# Mutations in a minibinder against sesame RPP13-like protein 3

The target is disease resistance RPP13-like protein 3 from Sesamum, and the sequence used may be only one domain of it. Its site comprises β-strands and the neighbouring helices and loops. All structures and binding effects described here are computational predictions, not measurements.

Target sequence: MGGIGKSTLPREVYNHVDVAARFECRAWAAVSREFNPKEIIKSLMLQLLDREEKREMLEIMEKSDLQNVKNMLHQQLQGKRYFIVLDDVWQEEAWESLTGAFPDEEAYIEM

Starting binder, 83 residues: MRIDLDITEIRQGNEVSVLVIVREEGEEGFTEERMVIIFRVPGPNPLETAERLRRIIVNYIRRRARRKGLRVRLNERVIRRRQ

Predicted complex (target, then binder):
């Protein structure tokens, strides 16, 4: 076994061959007890963006509030097969502050 | 001594959120690991993808438990939300 780093559940799941083959985009972030939701979303975005897009998007995200960066992540994931791992999630507030960043509310737009 | 594996799957349209909590019993109490996996289910059978993910997680925890001589207590639940 050629395990160089430590084996952990998030790493095992994220790197599993069946996961890598099924999803167009994947990202992983650690959410510590002193979470910053904007920084978590920026970290995810940087993993999802092509290298040429990162610099411009970073500048935009720095100037944007939390809701705007949530909208950016939402747009980045919309219509794609995505797989996101949030490691070390201890607080419901961290999860709740990310609400809306993942596509889920579009079913109720305009009747 | 044991490892408790709690998997809660929340389904909302084509999105699945999986909350995974691992509690490992030690001599001085439990340690706890938490993660959330959020994915869009590929293809027309969302149950198959979610089941494969659960199998990966369960197999990993069972291997850890065997190495440490611990029992596994597994609790899985599925919650469906309309959106």
């Amino acid at each position: 076994m050629g395990g160089i780093g430590k084996s952990t559940l998030p790493r095992e799941v994220y790197n599993h061959v069946d996961v890598a083959a099924r999803f167009e985009c994947r990202a992983w972030a650690a959410v510590s007890r002193e979470f910053n939701p904007k920084e978590i979303i920026k970290s995810l975005m940087l993993q999802l963006l092509d290298r040429e897009e990162k610099r411009e998007m970073l500048e935009i995200m720095e100037k944007s509030d939390l809701q705007n960066v949530k909208n950016m992540l939402h747009q980045q994931l919309q219509g794609k097969r995505y797989f996101i791992v949030l490691d070390d999630v201890w607080q419901e507030e961290a999860w709740e502050s990310l609400t809306g960043a993942f596509p889920d509310e579009e079913a109720y737009i305009e009747m | 001594m044991r490892i408790d594996l709690d998997i809660t799957e929340i389904r909302q349209g084509n999105e699945v959120s999986v909350l995974v909590i691992v509690r490992e019993e030690g001599e001085e109490g439990f340690t706890e690991e938490r993660m959330v996996i959020i994915f869009r289910v590929p293809g027309p059978n969302p149950l198959e993808t979610a089941e494969r993910l659960r199998r990966i997680i369960v197999n990993y925890i069972r291997r850890r438990a065997r190495r440490k001589g611990l029992r596994v207590r597994l609790n899985e639940r599925v919650i469906r939300r309309r959106q």

Initially, binder strand 3 pairs through backbone hydrogen bonds with target Tyr82, Ile84, Leu86 and Asp88, while binder helix 1 lies against the target helix bearing Leu9 and Val13. Each mutant is built on, and compared with, the best binder so far, called the parent sequence.

## The binder helix and the paired strand

The predicted effect of Q12K + I56V on affinity is negligible. In binder helix 1, the shorter Val56 keeps target His16 but loses Val13. Lys12, on strand 1, only grazes target Asp104, and binder Glu15 trades its hydrogen bond to target Tyr82 for contact with Asp104. The parent sequence is retained.

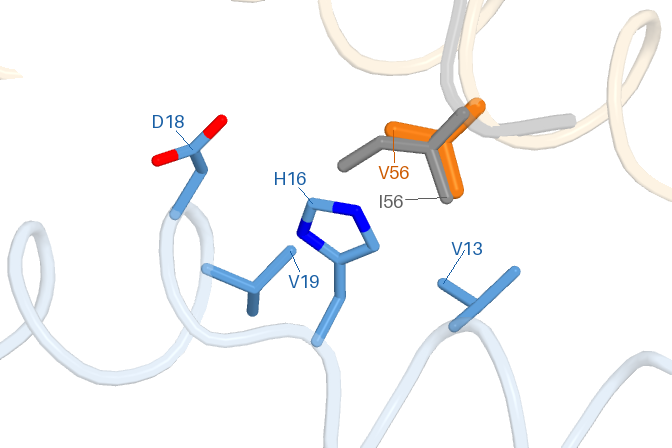
I56V near target Val13 and His16, with the old side chain gray, the new one orange and target residues blue. Each close-up shows one of several predicted models, with close polar atoms joined by dashes; some don't hold up in repeat predictions, and the text doesn't count them.

With R34A + Y60A, predicted affinity falls sharply, and the mutant is discarded. No reliable bound arrangement emerges. In the parent sequence, Arg34 on strand 3 rests against target Val89 and Trp90, and Tyr60 on helix 1 covers target Thr8, Leu9 and Glu12. Alanine plausibly strips packing from both patches, but the two contributions cannot be separated.

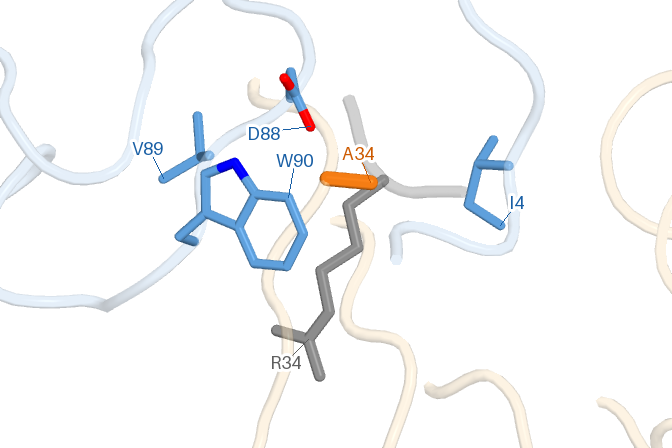
R34A with target Asp88, Val89 and Trp90.

M35F is predicted to bind more strongly than the parent sequence and replaces it. Met35, on strand 3, touches target Leu9, Pro10 and Val13, whereas phenylalanine contacts only Leu9 and Pro10. Although several other contacts lapse, binder Arg34 gains backbone pairing with target Val89, and binder Ile61 reaches Leu9. The rigid ring probably fits this nonpolar patch better than flexible methionine.

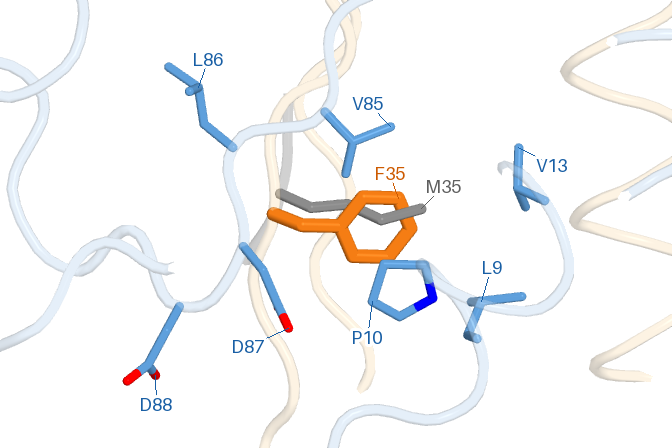
M35F with target Leu9, Pro10 and Val13.

The expected effect of F35Y + I61L on affinity is detrimental, so neither mutation is kept. Tyr35 retains target Leu9 and Pro10 and also meets Asp87, while Leu61 in helix 1 still touches Leu9. Binder Arg40 loses contact with target Glu105. Burying the tyrosine hydroxyl may be costly, though the altered shape at position 61 could also be responsible.

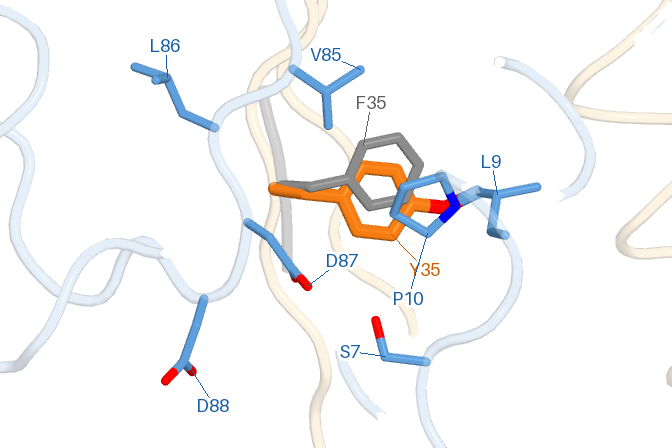
F35Y with target Leu9, Pro10 and Asp87.

With E33P, modelled affinity drops steeply, and the mutant is rejected. Binder Glu33 only brushes target Thr8 and Leu9, yet the proline mutant has no dependable docked structure. Proline lacks an amide hydrogen and restricts the backbone, so it likely distorts strand 3 just beside the segment that pairs with the target.

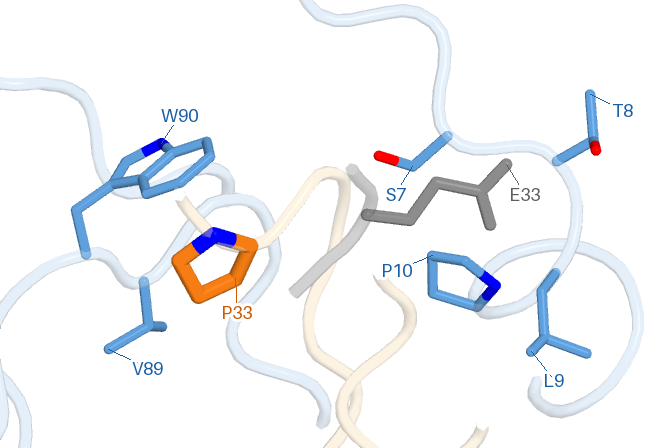
E33P laid onto the earlier design's pose, near target Thr8, Leu9 and Pro10.

## Contacts around target Tyr82 and Phe102

Relative to the parent sequence, R40A + N45E gives stronger predicted binding, and both mutations are carried forward. Ala40, at the end of strand 3, preserves backbone pairing and packing with target Tyr82 but gives up arginine's salt bridge to Glu105. In helix 1, Glu45 lightly touches target Arg22, where asparagine had no steady partner. Binder Gln12 gains a hydrogen bond to target Asp104, and binder Glu32 leaves Trp90. These exchanges do not clearly explain the gain.

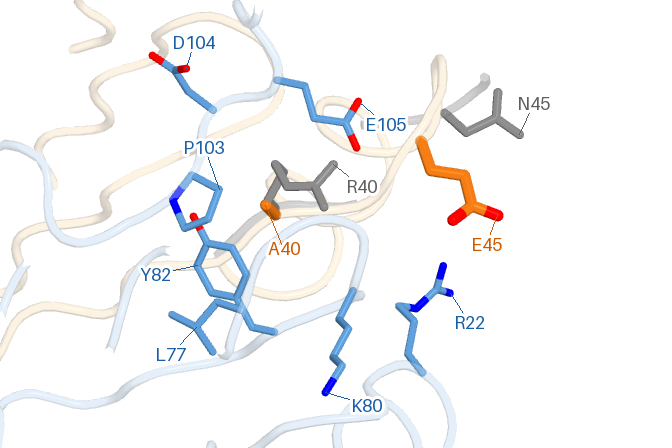
R40A + N45E with target Arg22, Tyr82, Asp104 and Glu105.

The computed effect of E15K + L53I on affinity is beneficial, making this the new parent sequence. On strand 2, Glu15 lay against target Asp104, a like charge. Lys15 contacts Asp104 and Phe102 and hydrogen-bonds to the backbone of target Thr99 and Phe102. In helix 1, Ile53 meets target Phe83 as leucine did. The new bonds make position 15 the likelier source of the gain, although it is not tested alone.

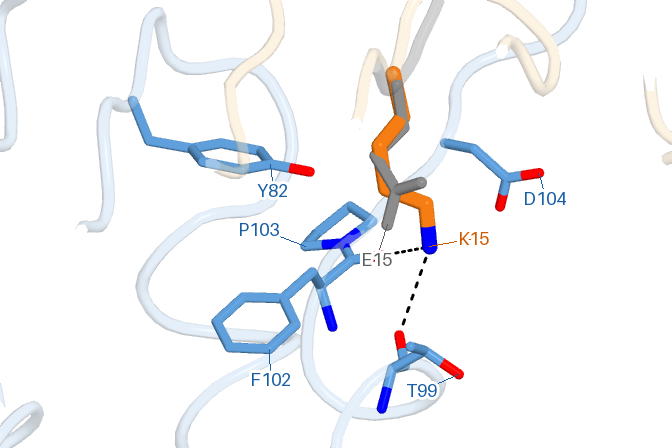
E15K with target Thr99, Phe102 and Asp104.

With K15Q, predicted affinity stays about where it was, and lysine is retained. Glutamine loses the bond to target Thr99 but hydrogen-bonds to Tyr82 and to the backbone of Phe102 and Pro103. A positive charge therefore seems unnecessary here if a neutral donor can reach the target backbone.

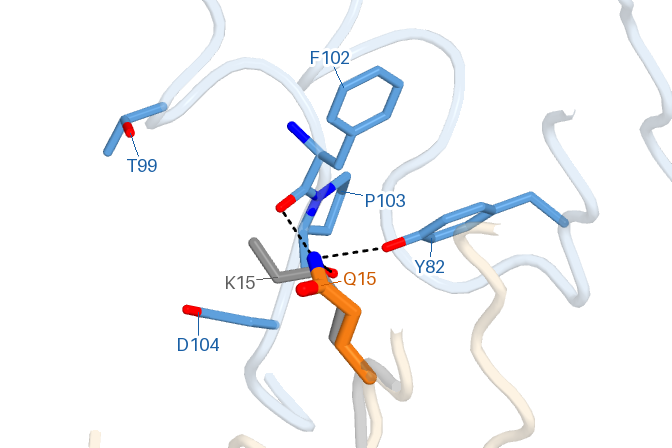
K15Q with target Tyr82, Thr99, Phe102 and Pro103.

## The target's aromatic and nonpolar patches

F39Q + R52M is roughly equivalent to the parent sequence in predicted affinity and is not adopted. Gln39 on strand 3 lies against target Phe23 and Phe83, as the ring did. In helix 1, Met52 contacts target Asp18, Val19 and Arg22. Losing arginine's salt bridge to Asp18 may be offset by relieving its repulsion from Arg22.

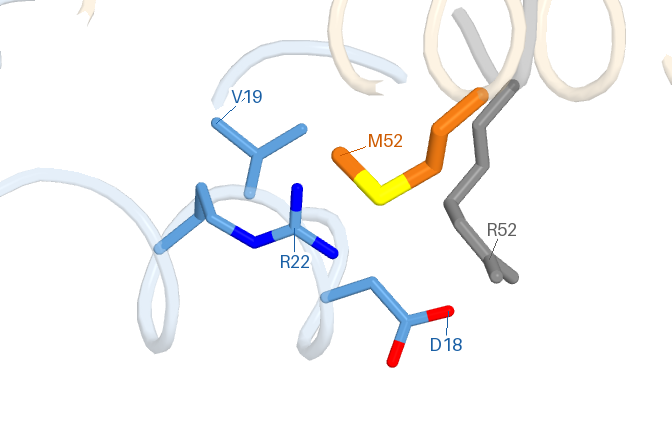
R52M with target Asp18, Val19 and Arg22.

The predicted effect of I37G + F39L on affinity is unfavourable, and the mutant is dropped. Both strand 3 residues previously packed against target Phe83, with Phe39 also covering Phe23. Now Gly37 scarcely reaches target Val85, and Leu39 only skims Tyr82 and Phe83. Lost packing is a likely cause, perhaps compounded by glycine's poor strand propensity.

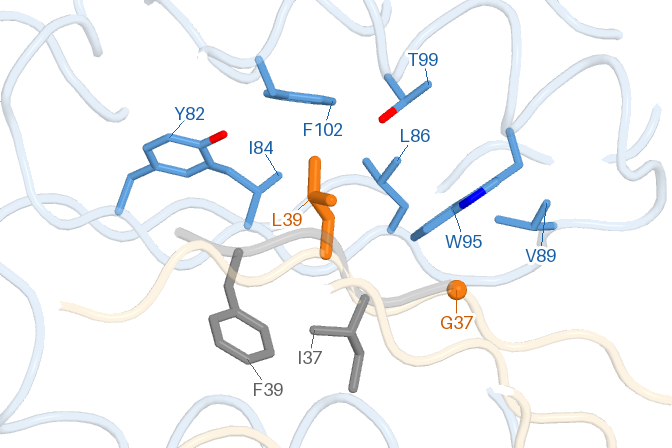
I37G + F39L, with the old binder laid onto the new pose, and target Tyr82, Ile84, Leu86 and Phe102.

With E32K + F39Y, expected affinity is essentially unchanged, and the parent sequence stands. Lys32 on strand 3 loses glutamate's marginal contact with target Trp90. Tyr39 keeps both target Phe23 and Phe83, suggesting that this patch has room for a hydroxyl.

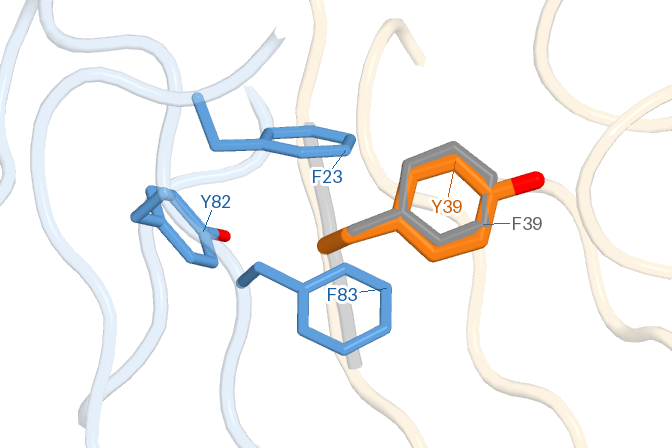
F39Y with target Phe23, Tyr82 and Phe83.

Against the parent sequence, K15H + F35L gives weaker predicted binding and is set aside. His15 still touches target Asp104 but makes neither of lysine's bonds to the target backbone. Leu35 keeps target Leu9 and Pro10, while binder Ile61 loses Leu9. Either histidine's shorter reach or the missing aromatic ring could account for the decline.

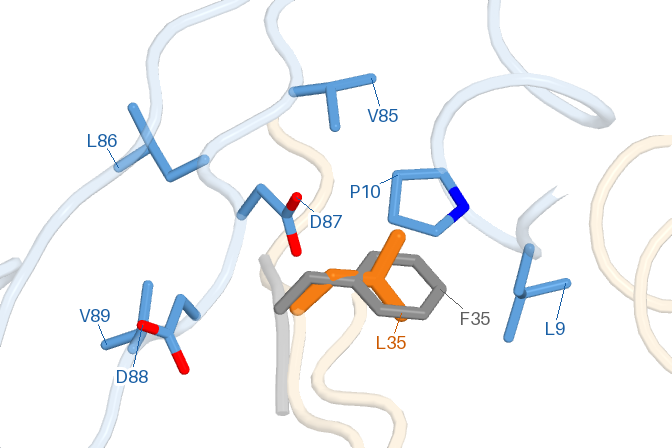
F35L with target Leu9, Pro10 and Val85.

## The rim of the interface

No appreciable effect on affinity is expected from A40L + R52K, which is not kept. Leu40 maintains the pairing with target Tyr82 and extends to Asp104 and Glu105. Lys52 loses the salt bridge to target Asp18 while remaining near the like-charged Arg22. The changes may cancel, or both may be minor.

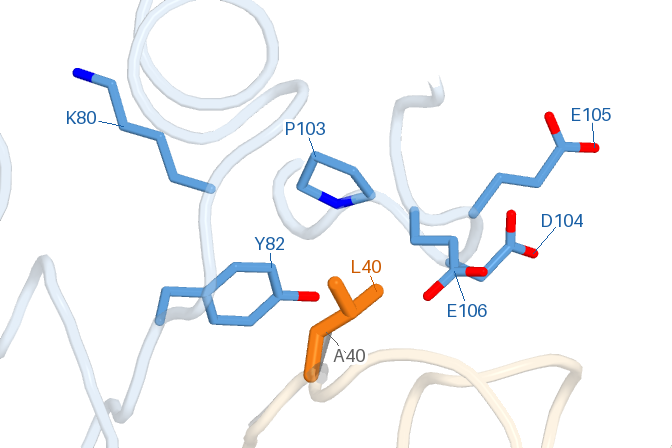
A40L with target Tyr82, Asp104 and Glu105.

With S17L, computed affinity holds about level, so serine stays. Both side chains at this strand 2 position rest against target Trp95. Leucine finds no additional partner, which may be why its greater nonpolar surface brings no advantage.

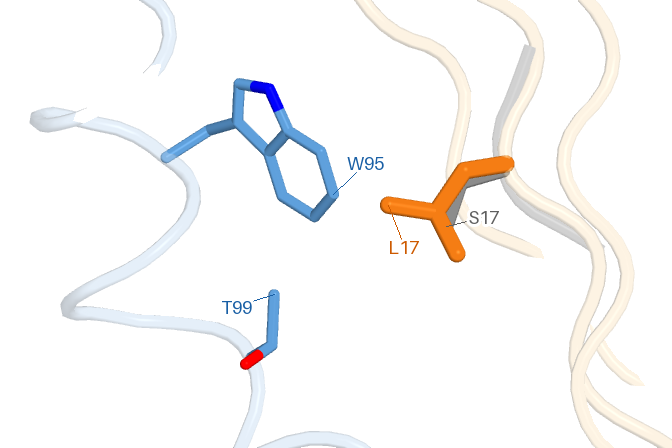
S17L with target Trp95 and Thr99.

P42D matches the parent sequence in predicted affinity and is not carried forward. In the loop after strand 3, aspartate keeps proline's contact with target Arg81 and adds a salt bridge to it. Such an ion pair may barely repay the cost of displacing water.

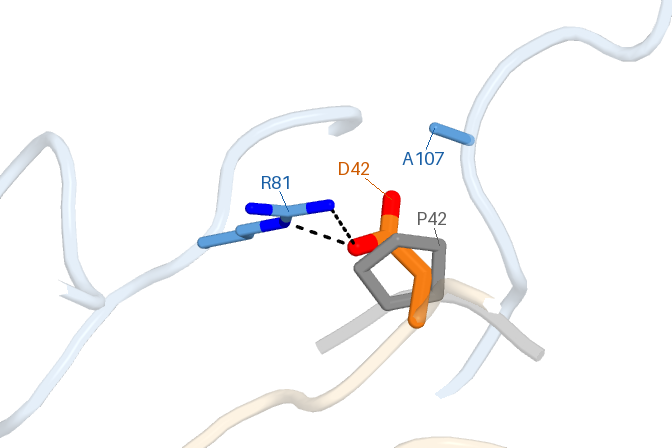
P42D with target Arg81 and Ala107.

The predicted effect of Q12G + V20S on affinity is strongly detrimental, and the mutant is discarded. Gly12 loses glutamine's contact with target Asp104, and Ser20 on strand 2 loses valine's faint contact with target Leu9. The binder shifts on the target, and its Lys15 no longer bonds to target Thr99 or Phe102. Both mutations lower strand propensity, so a less stable binder sheet is a plausible explanation.

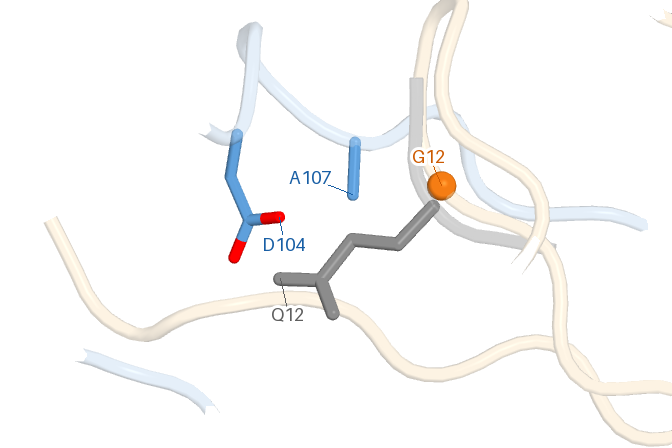
Q12G with target Asp104 and Ala107.

With I61V + R64F, modelled affinity changes little, and neither helix 1 mutation is retained. Val61 still reaches target Leu9. Phe64 settles against target Gly3 and Ile4, whereas arginine only grazed Thr8, and binder Arg52 loses its salt bridge to target Asp18. The added contacts near the target's N terminus bring no evident net benefit.

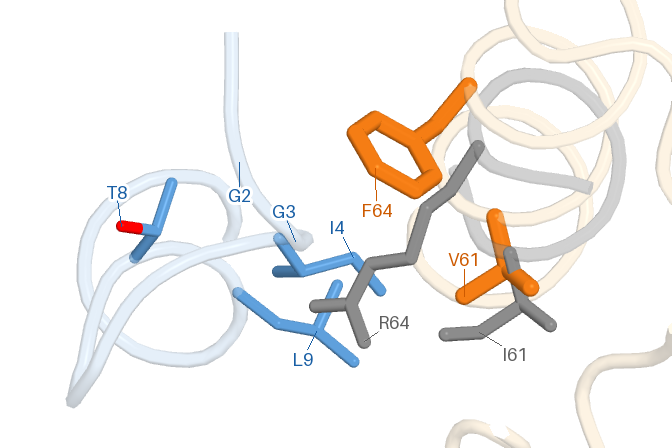
I61V + R64F with target Gly3, Ile4, Thr8 and Leu9.

G13T + R34M is comparable to the parent sequence in expected affinity and is not adopted. Thr13, at a previously unengaged loop position, bonds through its backbone to target Asp104, as do binder Asn14 and Lys15. Met34 loses target Trp90 but keeps Val89 packing and the backbone pairing with Asp88 and Val89.

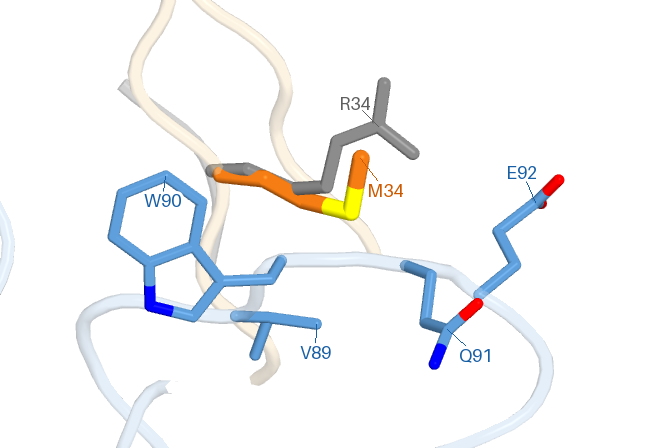
R34M with target Val89 and Trp90.

R34V has no clear predicted effect on affinity, and the parent sequence is kept. Valine likewise gives up target Trp90 while preserving the pairing and Val89 contact. Arginine thus appears dispensable. This points toward Tyr60 as the greater loss in R34A + Y60A, though alanine at position 34 is never tested alone.

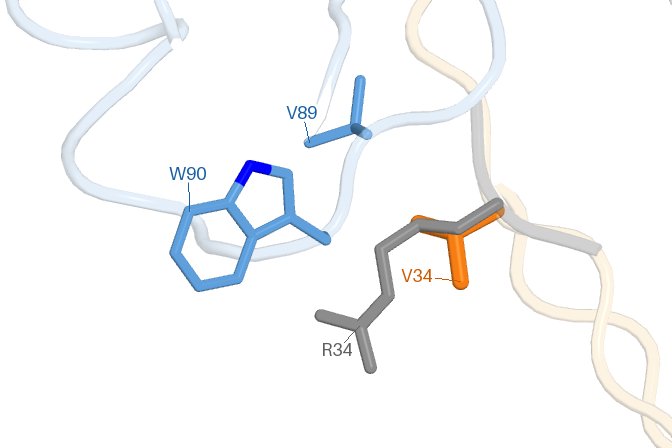
R34V with target Val89 and Trp90.

## The interface as a whole

The best design carries E15K + M35F + R40A + N45E + L53I. It is predicted to bind far more strongly than the starting binder, with a confidently modelled interface in which binder Glu45 forms a salt bridge with target Arg81.

Final sequence: MRIDLDITEIRQGNKVSVLVIVREEGEEGFTEERFVIIFAVPGPEPLETAERIRRIIVNYIRRRARRKGLRVRLNERVIRRRQ

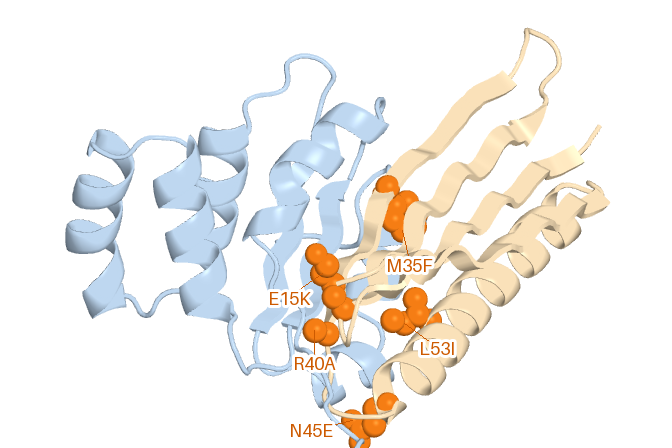
The final complex, with the target pale blue, the binder pale orange and side chains that differ from the start as orange spheres.

The predictions favor a binder whose strand 3 pairs with the target from Tyr82 to Val89, using positions 34, 36, 38 and 40. Side chains can vary at the ends: arginine, methionine or valine serves at 34, and alanine or leucine at 40. Between them, nonpolar Val36 and Ile38 rest against target Trp95 and Phe102, respectively, though neither is varied.

Phenylalanine is the favored residue at binder position 35, over target Leu9 and Pro10, with Tyr60 and an aliphatic residue at 61 also covering Leu9. Target Phe83 appears to want substantial packing from binder Ile37, Ile53 and position 39, where phenylalanine, tyrosine or glutamine is accommodated. At position 15, the models favor a long hydrogen-bond donor, lysine or glutamine, that reaches the target backbone around Phe102.

The predictions argue against proline at position 33 and against paired truncations at 34 and 60, 37 and 39, or 12 and 20. Tyrosine or leucine at 35 and histidine at 15 are also suspect, although each appears only alongside another mutation. Extra salt bridges or nonpolar bulk at the rim offer little predicted gain.